# Minibinder swaps against 7,8-dihydroneopterin aldolase

The target is 7,8-dihydroneopterin aldolase from Gammaproteobacteria.

Target sequence: MDKLQIAGLRVSAVIGVHAWERQLRQPLLIDLSLEMDATAAAASDQIDDALDYGAVARRVTELIETSSFQLIETLAESIASTVLDEFAPASITVKIDKPGAVPRAQGVSIEIKRS

Starting binder sequence: GLEELRRFLKSERAREIFERVMKYLGITDPDEQREALEEAVKFAELVVPYQDDSISPETLFVFAVFKAAGEEDKIDPEIARKIPQ

None of these binders has been made or assayed; all structures and binding effects are predictions.

## K to H at position 67

Swapping K to H at position 67, in binder helix 4, is expected to enhance affinity. The lysine rests against target W20 and hydrogen-bonds to the backbone of target G100 and A101. Histidine keeps the W20 and G100 interactions and trades the A101 bond for contact with target P103. Its ring may fit better between the tryptophan and proline. Nearby, binder E72 and D73 lose hydrogen bonds to target W20 and H18, but E72 also escapes the like charge of target E21. This mutant becomes the running best.

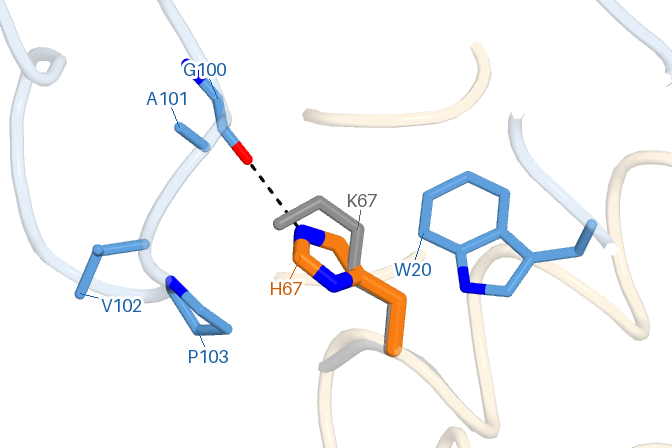
K to H at position 67, with the old side chain gray, the new one orange, and target W20 and G100 through P103 blue. These views use one predicted model apiece and draw its polar contacts as dashes; a bond that most other predictions lack is treated as absent in the text.

## F to Y at position 63

With F to Y at position 63, in helix 4, predicted binding is essentially unchanged. Phenylalanine contacts target W20 and Q23, whereas tyrosine retains only W20, and its hydroxyl makes no hydrogen bond to the target. The running best keeps F63.

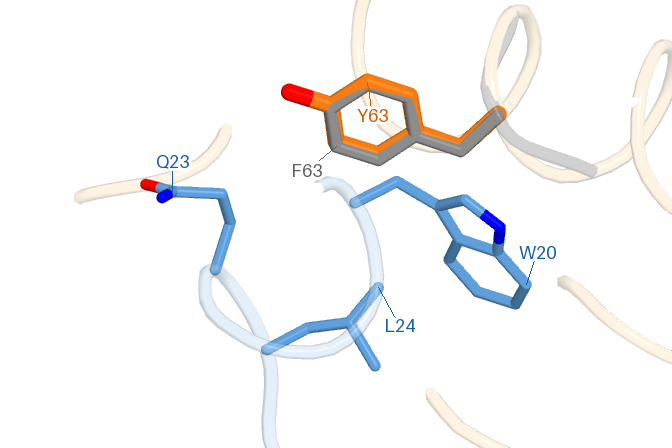
F to Y at position 63, beside target W20, Q23 and L24.

## V to Q at position 47

The mutant with V to Q at position 47, in helix 3, is predicted to bind far worse. Valine sits against target Q26, while glutamine only grazes target L24 through P27 and P99. A longer, polar side chain probably suits this spot poorly, and new contacts elsewhere with target A101 and H18 do not compensate. The swap is dropped.

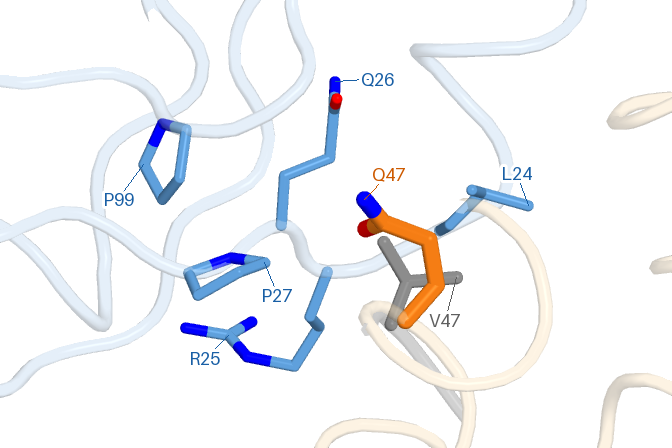
V to Q at position 47, with target L24 through P27 and P99.

## E to D at position 72 and I to A at position 75

Two loop swaps, E to D at position 72 and I to A at position 75, are together expected to enhance affinity. Aspartate keeps the glutamate's contacts with target H18 and W20 and adds a hydrogen bond to W20. Alanine, like isoleucine, touches W20, and binder D73 regains its bond to H18. Shorter side chains may let the loop settle closer, though neither swap can be credited alone. Both carry forward.

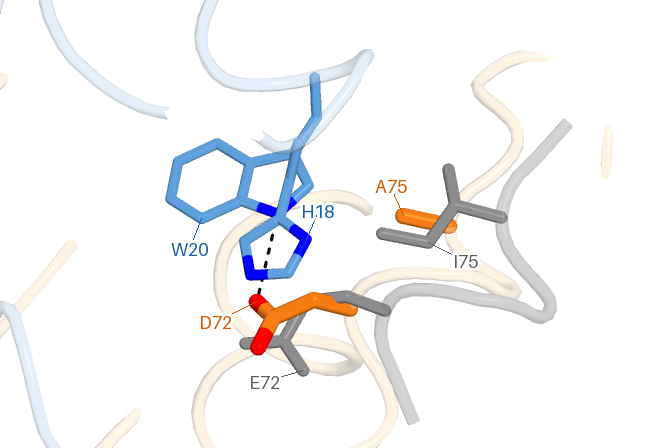
E to D at position 72 and I to A at position 75, with target H18 and W20.

## Y to V at position 50 and H to K at position 67

Combining Y to V at position 50 with H to K at position 67 is expected to reduce affinity. In helix 3, valine keeps the tyrosine's contacts with target S12 and P27 and adds R25 and Q26. Lysine recovers its bond to target A101 but gives up P103, and binder F43 loses target G100. The result agrees with the earlier preference for histidine, although removing the tyrosine ring may also matter. Neither swap is kept.

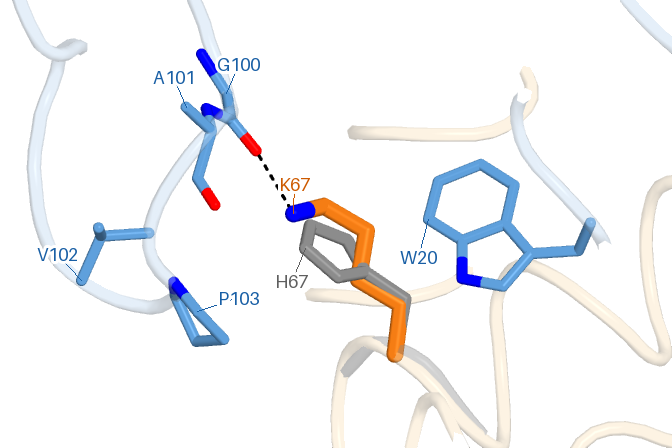
H to K at position 67, with target W20 and G100 through P103.

## Q to F at position 51 and L to I at position 60

The mutant carrying Q to F at position 51 and L to I at position 60 is predicted to bind much worse. The loop glutamine contacts target L24 and hydrogen-bonds to the backbone of target R25; the phenylalanine side chain keeps the contact but cannot make the bond. In helix 4, position 60 loses only a faint contact with L24, so the missing bond is the likelier cause. Both swaps are discarded.

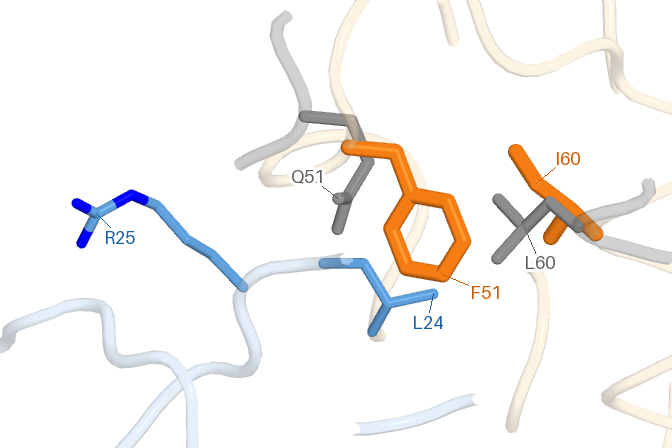
Q to F at position 51 and L to I at position 60, near target L24 and R25.

## D to E at position 73 and D to T at position 76

With D to E at position 73 and D to T at position 76, the binder is predicted to bind better. These loop residues do little directly: E73 only brushes target H18, which D73 hydrogen-bonds, and T76 gains a marginal contact with target A19. However, binder A75 now forms a hydrogen bond between its backbone and that of target W20, and binder P77 meets target Q23. The gain plausibly comes from a repositioned loop. This mutant becomes the running best.

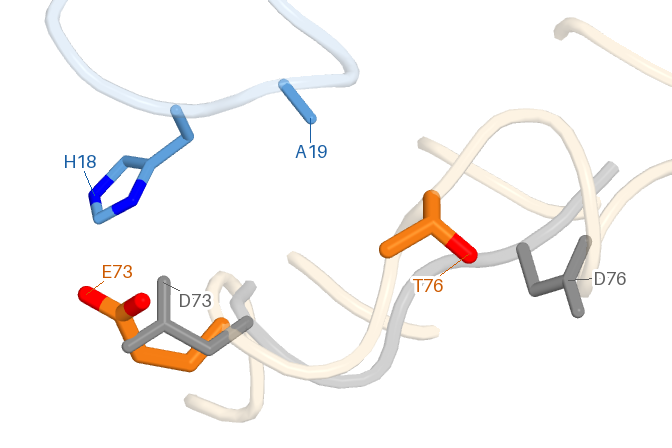
D to E at position 73 and D to T at position 76, with target H18 and A19.

## K to R at position 23 and F to Y at position 63

Pairing K to R at position 23 with F to Y at position 63 leaves expected affinity about level. Position 23, in helix 2, has no lasting target contact with either residue, and tyrosine meets target W20 and Q23 just as phenylalanine does. The running best stands.

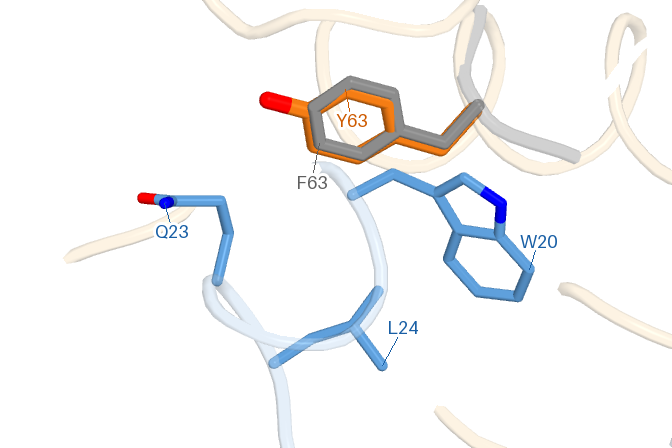
F to Y at position 63, with target W20, Q23 and L24.

## E to R at position 73

The mutant with E to R at position 73 is predicted to bind about equally well. Both residues merely skim target H18, which suggests that charge matters little at this loop position. Binder E73 stays.

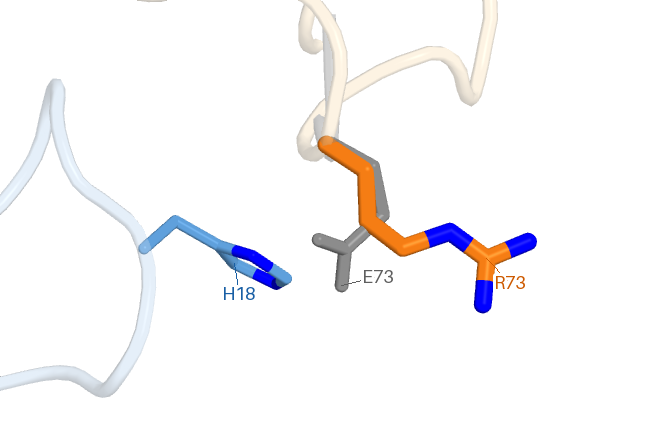
E to R at position 73, beside target H18.

## E to A at position 35 and L to I at position 60

Swapping E to A at position 35 and L to I at position 60 has little effect on predicted binding. Alanine removes a salt bridge from helix 3 to target R104, isoleucine loses the faint contact with target L24, and binder I55 gains target Q23. The salt bridge appears dispensable, perhaps because binder E39 still engages R104. Tolerance of I60 here also points to position 51 as the source of the earlier loss. Neither swap is adopted.

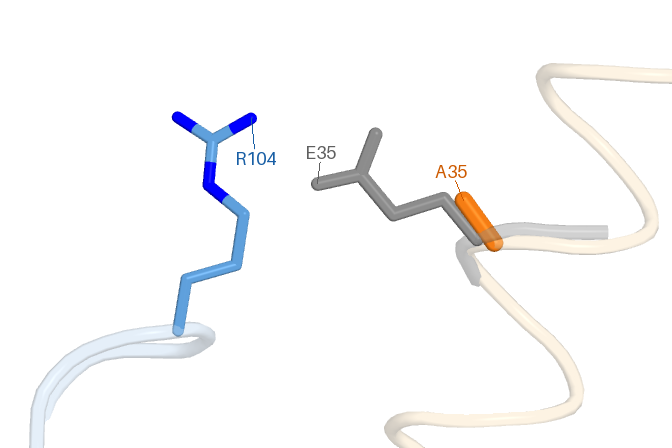
E to A at position 35, with target R104.

## D to G at position 53 and K to R at position 82

Together, D to G at position 53 and K to R at position 82 are expected to leave affinity much the same. These positions, in a loop and helix 5 respectively, have no persistent target contact before or after. The running best is unchanged.

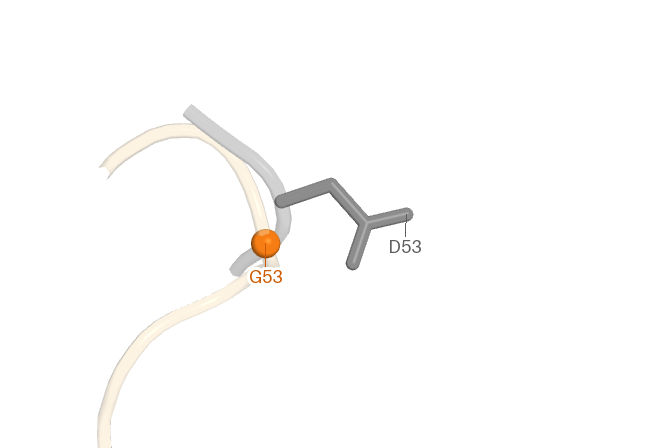
D to G at position 53, with no target residue near enough to draw.

## F to Y at position 63 and E to W at position 73

The mutant with F to Y at position 63 and E to W at position 73 is predicted to bind about as well as the running best. Tyrosine preserves the contacts with target W20 and Q23. Tryptophan lies against target V17 and H18, where glutamate hardly reaches H18, yet the added contact brings no evident benefit. Neither swap carries forward.

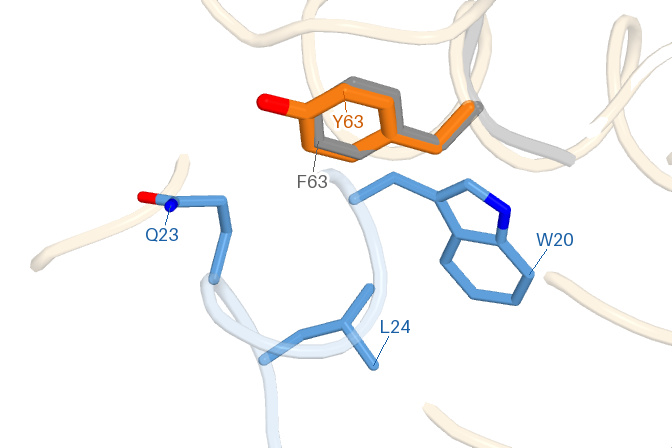
F to Y at position 63, next to target W20, Q23 and L24.

## D to E at position 72 and E to D at position 73

Exchanging D to E at position 72 and E to D at position 73 is expected to reduce affinity. Binder E72 still touches target H18 and hydrogen-bonds to target W20 but no longer packs against W20, while D73 regains its bond to H18. The backbone bond from binder A75 to W20 disappears, as does the contact of binder P77 with target Q23. Because charge is conserved, side-chain length probably influences how the loop sits. The mutant is set aside.

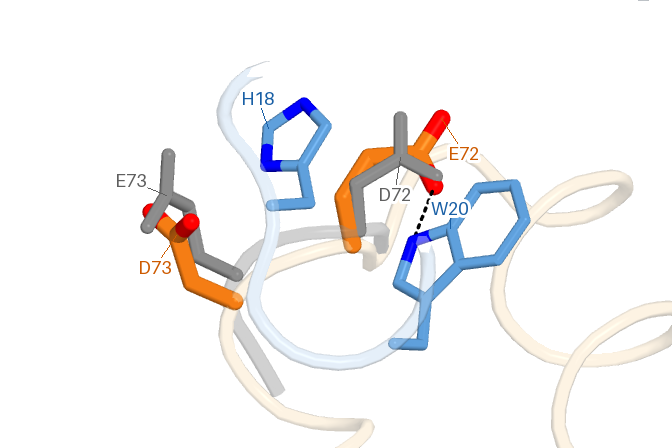
D to E at position 72 and E to D at position 73, with target H18 and W20.

## Y to F at position 50 and D to L at position 72

With Y to F at position 50 and D to L at position 72, the binder is predicted to bind far worse. Phenylalanine retains target S12 and P27 and adds R25. Leucine still touches target H18 and W20, but the hydrogen bonds to W20 from binder positions 72 and 75 both vanish. Their loss is a likely explanation, though the missing tyrosine hydroxyl cannot be excluded. Both swaps are dropped.

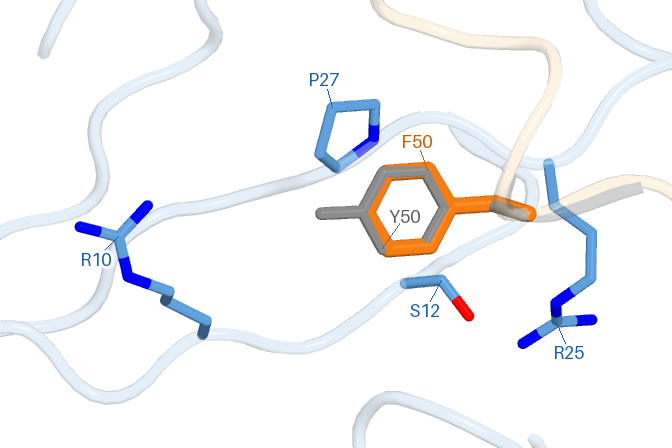
Y to F at position 50, with target R10, S12, R25 and P27.

## L to M at position 46 and A to I at position 75

Swapping L to M at position 46 and A to I at position 75 is expected to reduce affinity. In helix 3, methionine matches the leucine's contacts with target P27 and P99. Isoleucine still touches target W20 but lacks alanine's backbone bond to it, possibly because its branched side chain holds the loop away. The running best keeps L46 and A75.

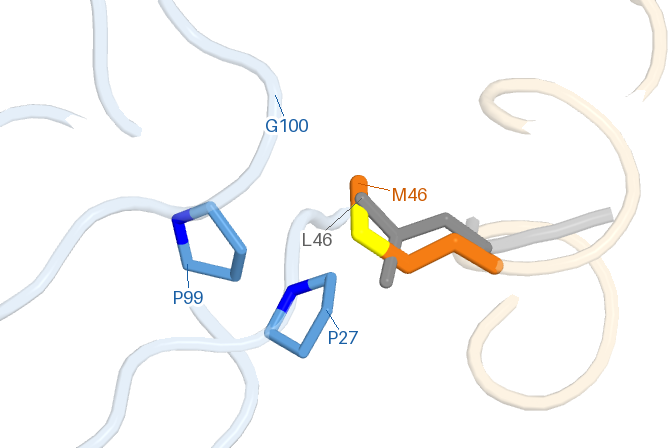
L to M at position 46, with target P27, P99 and G100.

## A to M at position 68

Changing A to M at position 68, in helix 4, makes no clear difference to predicted binding. Methionine turns a glancing contact with target P103 into a firm one, and binder V47 gains target P27, but binder E39 loses its hydrogen bond and packing with target R104. These changes may cancel out. The swap is not kept.

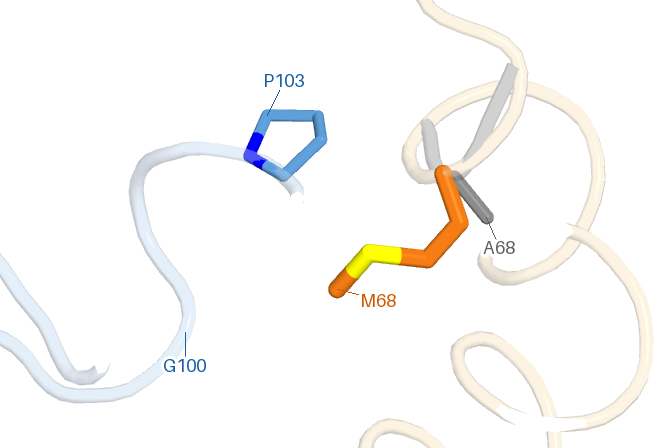
A to M at position 68, with target G100 and P103.

## The resulting binder

The overall best design carries H67, D72, E73, A75 and T76. It is predicted to bind far better than the starting binder, and its interface is modelled with confidence.

Final binder sequence: GLEELRRFLKSERAREIFERVMKYLGITDPDEQREALEEAVKFAELVVPYQDDSISPETLFVFAVFHAAGEDEKATPEIARKIPQ

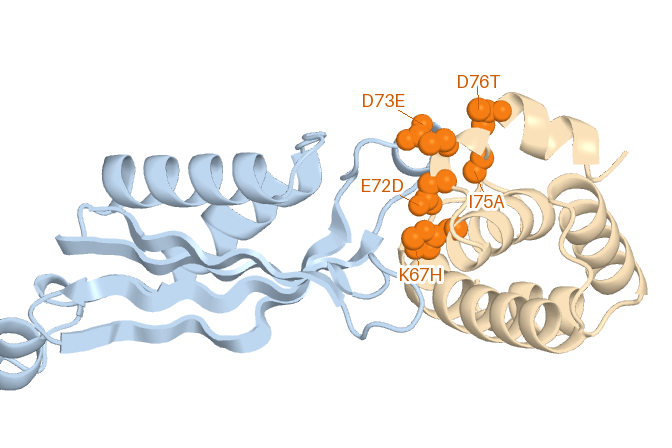
The whole final complex, with the target pale blue, the binder pale orange and side chains that differ from the start as orange spheres.

## What this target wants from a binder

The predictions favor a close fit around target W20. Binder F43 and F63 supply aromatic packing, with tyrosine tolerated at 63, and histidine at 67 outperforms lysine while spanning target W20, G100 and P103. In the following loop, the preferred combination has a short, hydrogen-bonding aspartate at 72 and a small alanine at 75. With E73 and T76 also present, the binder backbone bonds to W20 and binder P77 reaches target Q23. Position 73 accepts arginine or tryptophan as well.

Along target L24 through P27, the predictions favor compact, nonpolar V47 and a Q51 able to hydrogen-bond to the target backbone, accompanied by packing from binder L46, Y50 and I55. Binder E35 and E39 engage target R104, though the E35 salt bridge appears optional.

The clearest swap to avoid is glutamine at binder position 47. Paired swaps also argue, less directly, against phenylalanine at 51, leucine or glutamate at 72, aspartate at 73 and isoleucine at 75. Extra bulk at 68 or 73 adds contact without improving predicted affinity.